Minibinder substitutions at a β-sheet face of mannose-6-phosphate isomerase

A single histidine, set among valines and phenylalanines, distinguished the binding site on this mannose-6-phosphate isomerase from Pseudomonadota. The site consisted mostly of β-strands, and the binder was a helical protein of 81 residues. All structures and outcomes below were computed, and remain plausible but untested predictions.

Target sequence: MIQPSQPDNPRTQRPWGWYETVSEAPGFKIKRIGVHPGQQISLQKHRHRAEHWVVVQGVAHVTLDEQVFDLTVGQACDIALGQVHRLANQTPDAVEIVEVQFGDELREDDIIRLSDDYGRL

Starting binder: MESSLERIARRAARALEEAPDGPDVRVARRLERRLRRDGSFLSAVIVAAHMHARALVSGHPPKVEASLVLFAELEEEARRQ

This is the structural model for those sequences.
């Protein structure tokens, strides 16, 4: 009998919020991402993954290349390979999404930051 | 014999029936239909992620747990690829 992995305390804290891995296997990773009021993740792109975001809490302020728009609970967007994107919270309430990553090699260091509120360029 | 992807489609249909007033039921139904039509693994992962998202919105622990079981099935399927 194969024992399932025991969950650790999975959340990684960042200045803008937190993330946690919910599921991963070859070819995909699923995360939850929380963004604190008034904060945003870095403007970024990835060389080896595409993403799908669905909002579970709050109003997500989303940048995709030159487009900027809001998503509310249950709404979703796709982020293509190499597409510039940012998740922001311009509200007084918490924002949370479920993020799906797709790719051949899903590395946490596969990130190119183009702008960062916290000096991590 | 029913595939992992067919089981996911049936569970997605049941989830839609049980929570028809979710914030984006139309999106979930479109994703479920895509899965049944083309059967792609990536579509199945997206459907499962939407079911997980709806479970989190509902705040219902058994529904959250059920969606995690679905992820475990997809992880097994990914390893068989």
């Amino acid at each position: 009998m194969i024992q399932p992995s025991q969950p650790d305390n999975p959340r990684t804290q960042r200045p803008w919020g937190w993330y946690e891995t919910v599921s991963e296997a070859p070819g995909f990773k699923i995360k939850r991402i929380g963004v604190h009021p008034g904060q945003q993740i870095s403007l970024q792109k990835h060389r080896h993954r595409a993403e799908h975001w669905v909002v579970v809490q709050g109003v997500a302020h989303v940048t995709l290349d030159e487009q900027v728009f809001d998503l509310t609970v249950g709404q979703a967007c796709d982020i293509a390979l190499g597409q510039v994107h940012r998740l922001a919270n311009q509200t007084p309430d918490a924002v949370e999404i479920v993020e799906v990553q797709f790719g051949d090699e899903l590395r946490e260091d596969d990130i190119i930051r183009l702008s960062d509120d916290y000096g991590r360029l | 014999m029913e595939s992992s992807l067919e089981r996911i489609a049936r569970r997605a249909a049941r989830a839609l029936e049980e929570a028809p007033d979710g914030p984006d039921v139309r999106v979930a139904r479109r994703l479920e239909r895509r899965l049944r039509r083309d059967g792609s693994f990536l579509s199945a992962v997206i459907v499962a992620a939407h079911m997980h998202a709806r479970a989190l919105v509902s705040g219902h622990p058994p529904k959250v747990e059920a969606s995690l079981v679905l992820f475990a099935e997809l992880e097994e399927e990914a390893r068989r690829q």

Initially, binder helix 3 lay across target F28, F102, H52 and neighbouring valines, while helix 4 met the stretch from target V22 to I30. Each candidate was compared with the reference, the best design up to that point. Residues belong to the binder unless marked as the target's.

(1) L42→G with V64→I left predicted affinity essentially unchanged, and the starting design remained the reference. L42 had packed against target F102, which glycine only grazed, while neither residue at position 64 held a target contact. The leucine's packing therefore appeared dispensable.

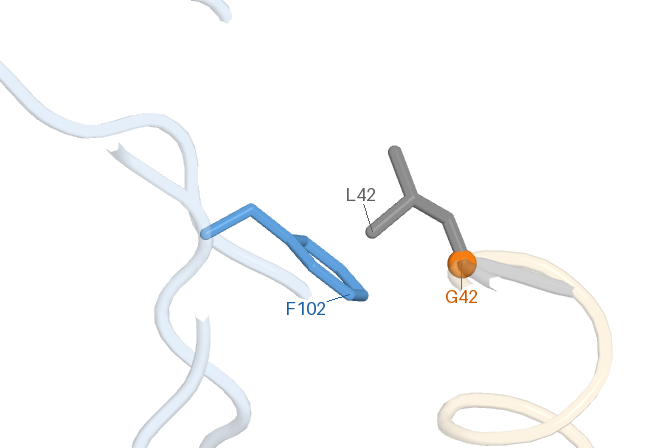
L42→G beside target F102, with the old side chain in gray, the new in orange and target residues in blue. In every panel, a dashed line is a polar contact in that particular model; a bond that most other predictions lack is treated as absent in the text.

(2) With L56→R and F71→T, predicted affinity fell sharply. The binder adopted another pose, in which position 56 had moved from target R32 to target F102. Threonine kept none of F71's packing against target V22, S23 and I30. Losing that large nonpolar group, or bringing one arginine near another, may have unsettled the original arrangement.

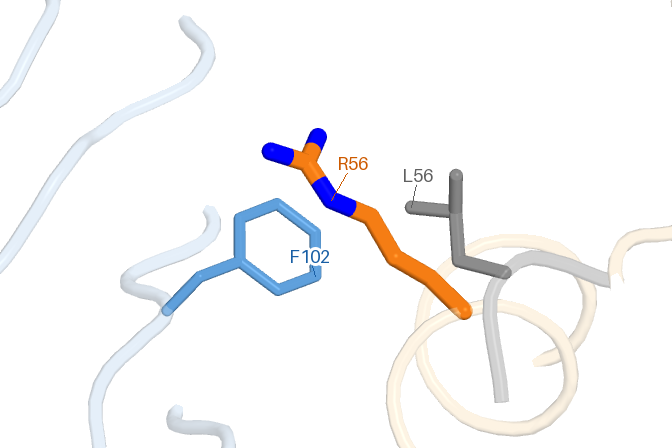
L56→R and target F102, with the reference binder overlaid on the candidate's pose.

(3) The candidate carrying A49→P and L74→V greatly underperformed in silico. No reliable pose emerged. A49 had sat just within reach of target V54, V98 and V100, and L74 had rested on target F28. Proline probably disturbed helix 3, although the shorter valine could also have contributed.

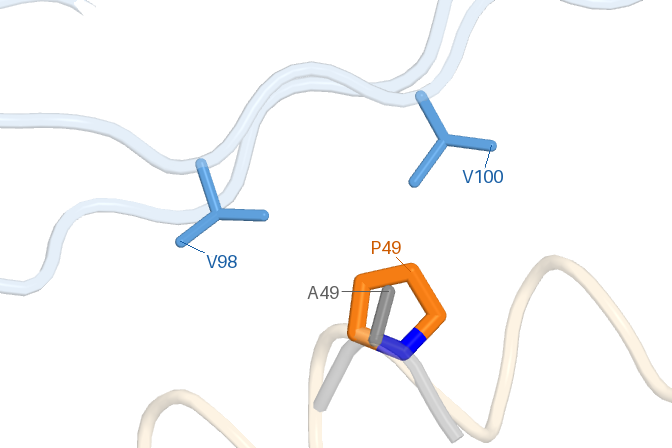
A49→P near target V98 and V100.

(4) E75→R and R79→Y made no appreciable difference to predicted affinity, and neither was retained. Glutamate's hydrogen bond to target S23 gave way to one from arginine to the backbone of target E24, while tyrosine settled against target P26. This edge seemed to accept either charge on a long, hydrogen-bonding side chain.

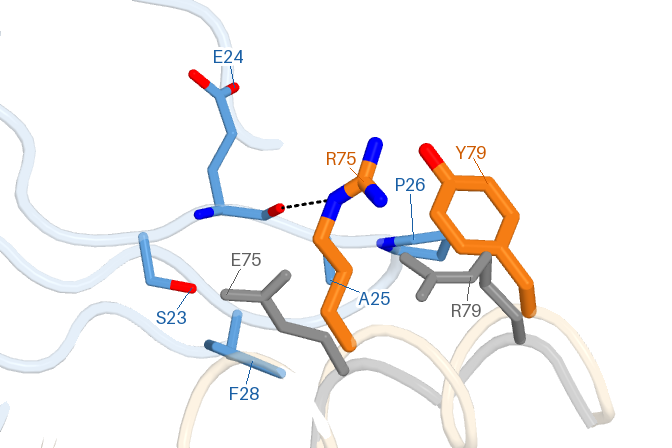
E75→R and R79→Y alongside target S23, E24, A25, P26 and F28.

(5) Predicted affinity was far lower with A49→K and E75→L. The complex could not be modelled with confidence. Lysine would have put a long, charged group where alanine faced the target's valines, and leucine could not reproduce the hydrogen bond to target S23.

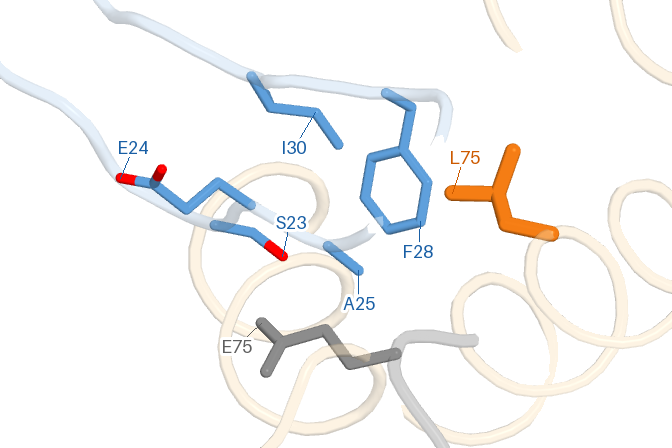
E75→L overlaid on the reference pose, near target S23, E24, A25, F28 and I30.

(6) F41→L, V45→A, A48→L and P62→A together raised predicted affinity, giving a new reference. Leucine preserved the packing of position 41 on target F28, whereas A45 gave up most of valine's contact with target F28, I30 and F102. Positions 48 and 62 stayed off the target, and L56 gained target V56. Smaller side chains may have let helix 3 seat better, or replacing proline may have steadied helix 4, but no substitution was isolated.

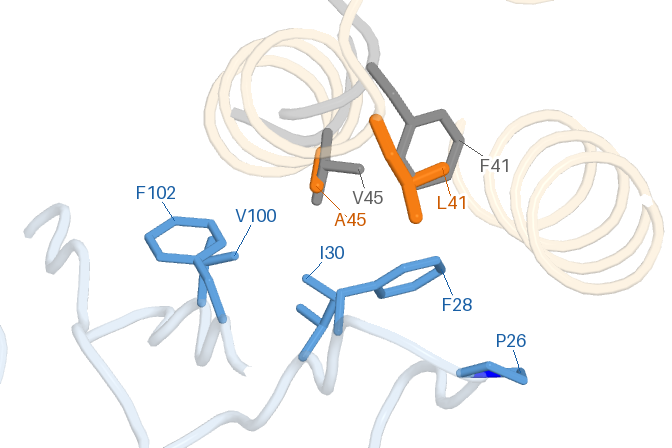
V45→A and F41→L with target P26, F28, I30, V100 and F102.

(7) Combining L41→G with L74→I lowered predicted affinity steeply. Glycine lost the contact with target F28, although I74 still packed there and A45 now did too. Thinner nonpolar cover on that ring, or the poorer helix propensity of both new residues, could account for the fall.

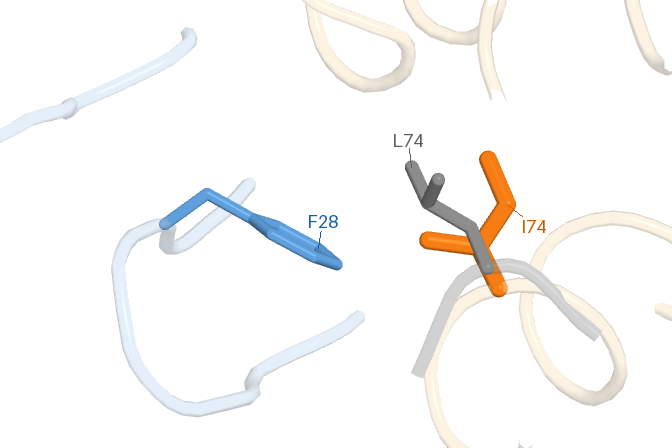
L74→I beside target F28.

(8) A candidate with L42→G, H52→Y, V57→I and F71→M outperformed the reference in silico and replaced it. Tyrosine extended position 52 from target V22 to target R32 and V98, plausibly covering more of the sheet. I57 kept target V56 and V73, M71 kept phenylalanine's partners, and G42 again only brushed target F102. Elsewhere, A45 gained target F28, I46 gained target V100 and E75 bonded to the target E24 backbone, while L41 slipped from target F28 and L56 from target V56. The gain belonged to the set as a whole.

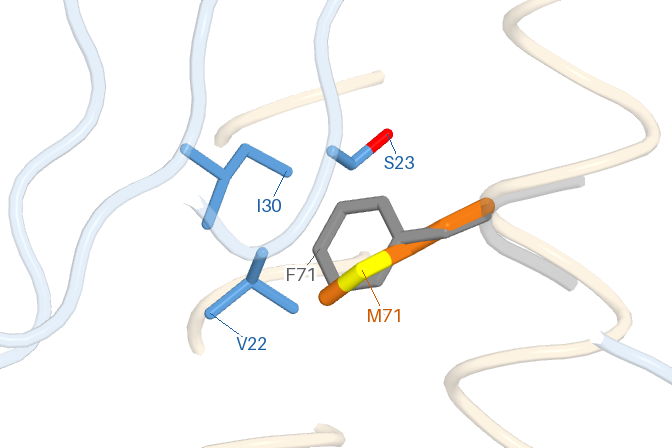
F71→M against target V22, S23 and I30.

(9) Predicted affinity rose with A19→S and M51→A, and both were carried into the reference. Neither position, in a loop and helix 3 respectively, held a steady target contact before or after. The contacts thus offered no explanation, though an effect on the binder's own fold was possible.

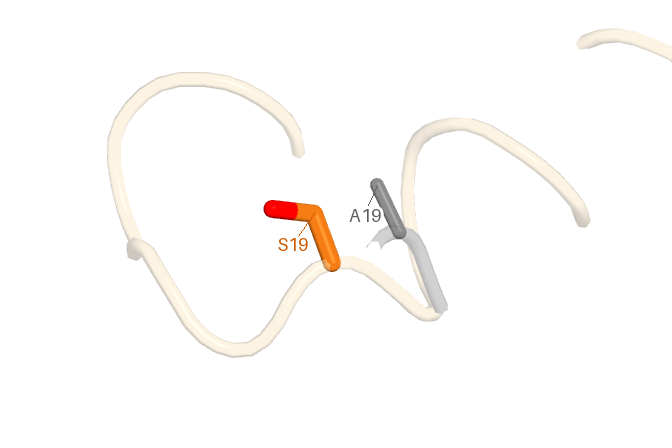
A19→S, with no target residue near enough to be drawn.

(10) A45→E and A53→V caused a large fall in predicted affinity. Glutamate added target F102 to alanine's contact with target F28, and V53 reached beyond target V54 to V56 and V98. However, I46 lost target V100 and I57 lost target V56. The extra bulk may have displaced these neighbours, and a carboxylate between aromatic rings was probably costly to bury.

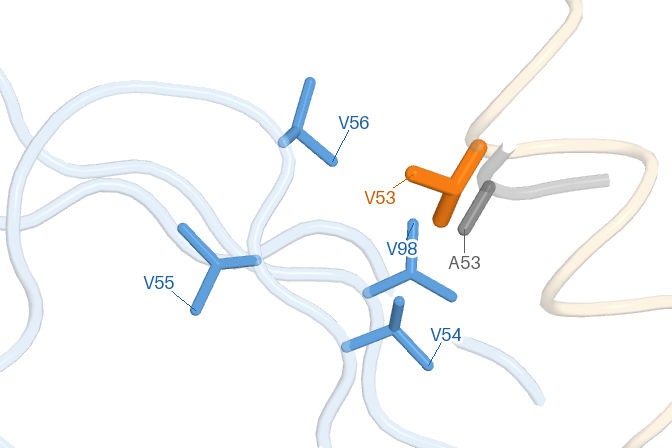
A53→V facing target V54, V55, V56 and V98.

(11) Together, I46→V, Y52→W, I57→M and L74→K underperformed by a wide margin in silico. No dependable pose was found. The original residues had all supplied packing, including I46 on target H52, V100 and F102, and L74 on target F28. Lysine's charge or tryptophan's bulk may have been disruptive, but the effects could not be separated.

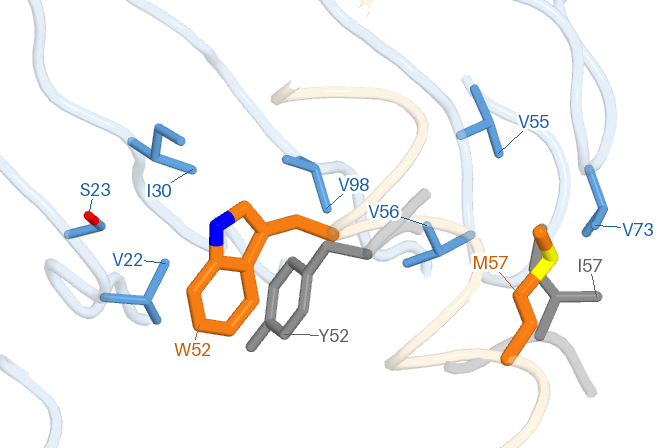
Y52→W and I57→M with target V22, S23, I30, V55, V56, V73 and V98.

(12) Predicted affinity was lower after L41→I, I46→V, L56→I and A78→G. The isoleucines kept their predecessors' partners, adding target G27 and V56 respectively. In contrast, V46 no longer reached target F102, and G78 gave up alanine's packing on target F28. Reduced contact with the two rings may have outweighed the additions.

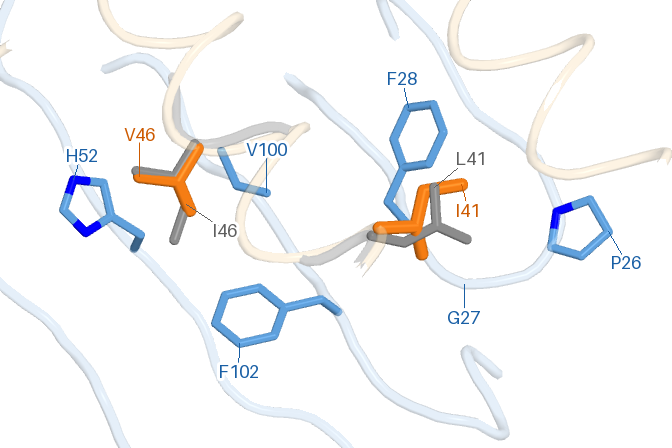
I46→V and L41→I with target P26, G27, F28, H52, V100 and F102.

(13) G42→R, A45→V, I46→V and I57→R sent predicted affinity far below the reference. R42 packed on target F102 and V45 made broader contact than alanine, but V46 lost target V100 and R57 lost target V56. The salt bridge between R34 and target D78, present in the reference, also disappeared. Added packing apparently failed to offset these losses and a charge placed beside the target's valines.

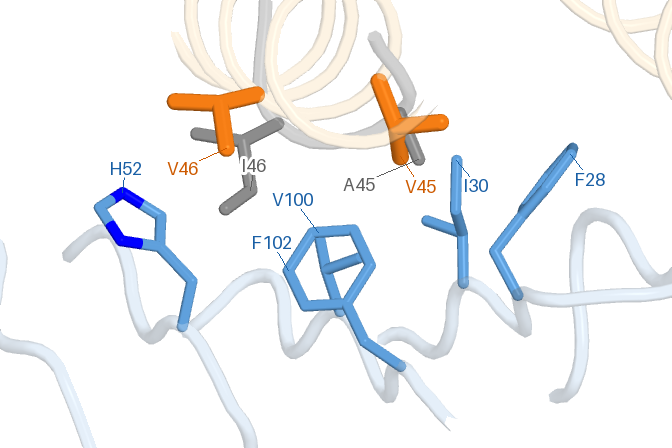
A45→V and I46→V among target F28, I30, H52, V100 and F102.

(14) With R34→L, I46→T, A53→L and A78→S, predicted affinity was much lower. L34 forfeited the salt bridge to target D78, T46 retained only target H52, and S78 traded target F28 for a hydrogen bond to the target P26 backbone. L53 spread onto target V55 and V56 while I57 lost target V56 and V73, again suggesting that bulk at position 53 crowded out its neighbour.

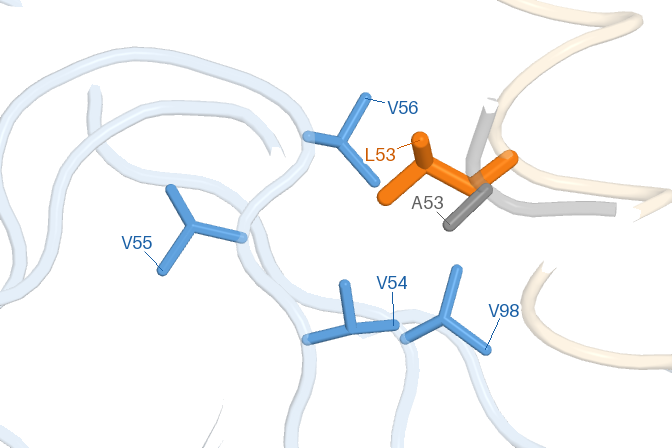
A53→L facing target V54, V55, V56 and V98.

(15) The combination of I46→D, A53→V, L74→F and E75→H underperformed heavily in silico. Its placement on the target was uncertain, so new contacts could not be read. Aspartate would have introduced charge where isoleucine met target V100 and F102, a likely penalty alongside enlargement at positions 53 and 74 and the loss of glutamate beside target S23.

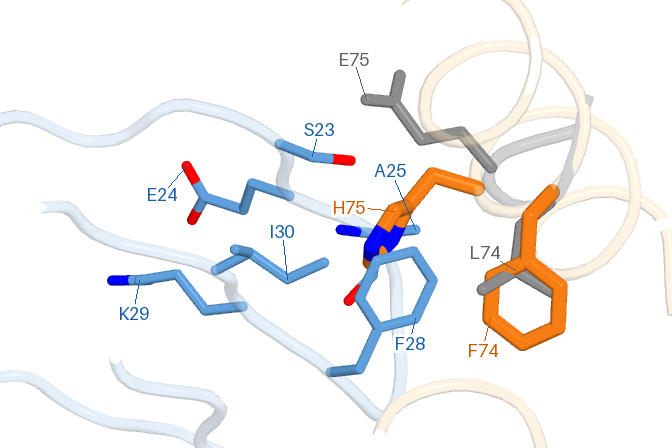
E75→H and L74→F overlaid on the reference pose, near target S23, E24, A25, F28, K29 and I30.

(16) Predicted affinity fell markedly with L56→F, I57→E, L74→A and R79→G. F56 stayed on target R32, and position 79 remained peripheral. E57 lost target V56, A74 scarcely reached target F28, and I46 and A78 lost target V100 and F28 respectively. Nonpolar packing had thinned at both ends of the site, which probably explained much of the fall.

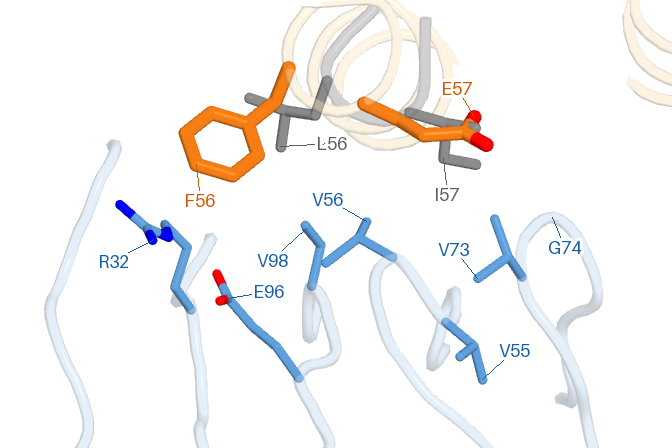
I57→E and L56→F with target R32, V55, V56, V73, G74, E96 and V98.

(17) I57→Y and E75→F gave a much lower predicted affinity. Tyrosine kept target V56 and V73 and added target G74, while phenylalanine lay on target E24 and A25 without glutamate's hydrogen bond to target S23. That missing polar contact may have mattered, as may the fit of a ring at position 57.

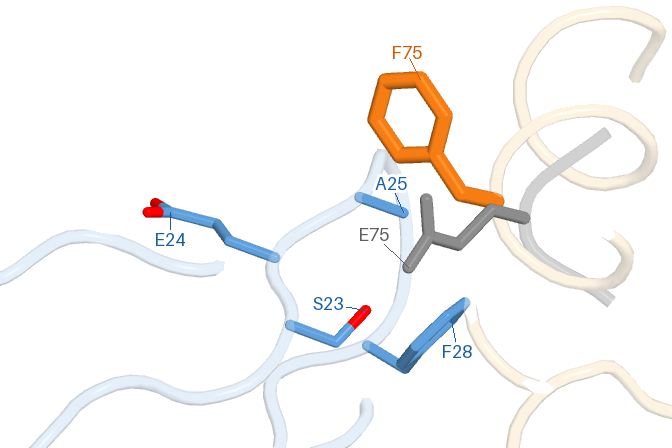
E75→F beside target S23, E24, A25 and F28.

(18) Predicted affinity fell when G42→L, H50→E, Y52→H and M71→F were combined. The pose shifted: E50 bonded to target S23, whereas H50 had bonded to target H52, and positions 52 and 71 now met target H52 instead of V22. L42 lay on target R32. The other three substitutions restored residues compatible with the original pose, which implicated H50→E without isolating it.

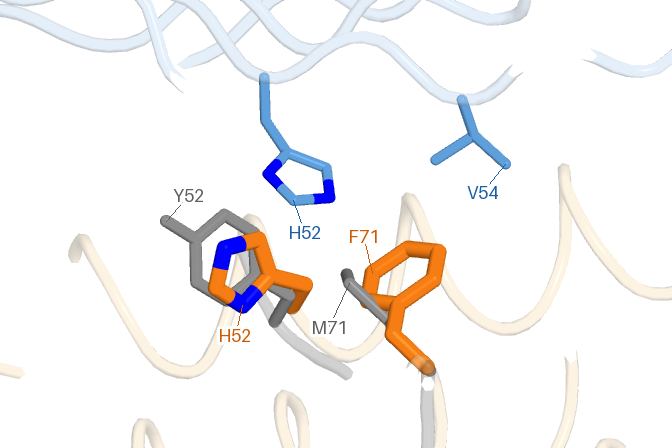
M71→F and Y52→H near target H52 and V54, with the reference binder overlaid on the candidate's pose.

(19) A45→M, Y52→Q, L56→Y and M71→E left predicted affinity far lower. The binder had no trustworthy placement. Polar residues had replaced the tyrosine and methionine covering target V22, while positions 45 and 56 had grown, so both lost nonpolar packing and crowding were plausible causes.

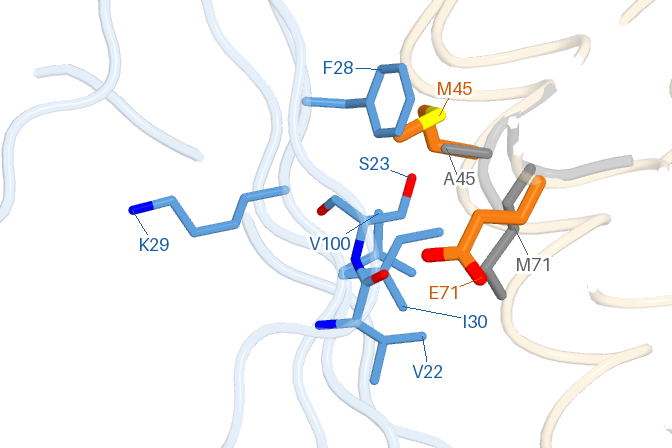
A45→M and M71→E overlaid on the reference pose, near target V22, S23, F28, K29, I30 and V100.

Candidate 9, which accumulated the substitutions of candidates 6 and 8, was the best design overall. It far outperformed the starting binder in silico, with a confidently modelled interface.

Final binder: MESSLERIARRAARALEESPDGPDVRVARRLERRLRRDGSLGSAAIVLAHAYARALISGHPAKVEASLVLMAELEEEARRQ

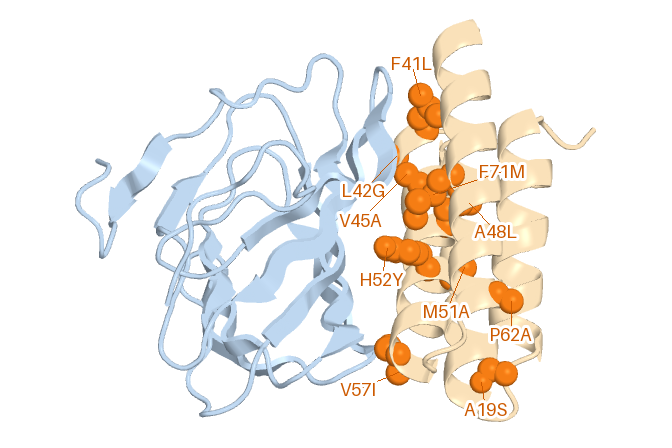
The final complex, with the target in pale blue, the binder in pale orange and side chains differing from the start as orange spheres.

The predictions favored a closely fitted nonpolar face, although grouped substitutions made most individual preferences inferences. L41, A45, L74 and A78 surrounded target F28, and I46 spanned target H52, V100 and F102. Tyrosine at 52 and methionine at 71 covered the region around target V22, L56 lay on target R32, and a medium aliphatic residue at 57 suited target V56 and V73. Polar anchoring came from H50 to target H52, R34 to target D78, and a long hydrogen-bonding residue at 75 beside target S23 and E24, while position 42 needed no side chain. The predictions favored keeping alanine at 45, 49 and 53, and avoiding shorter residues at 46 or 74, charges against the nonpolar sheet, and proline within helix 3.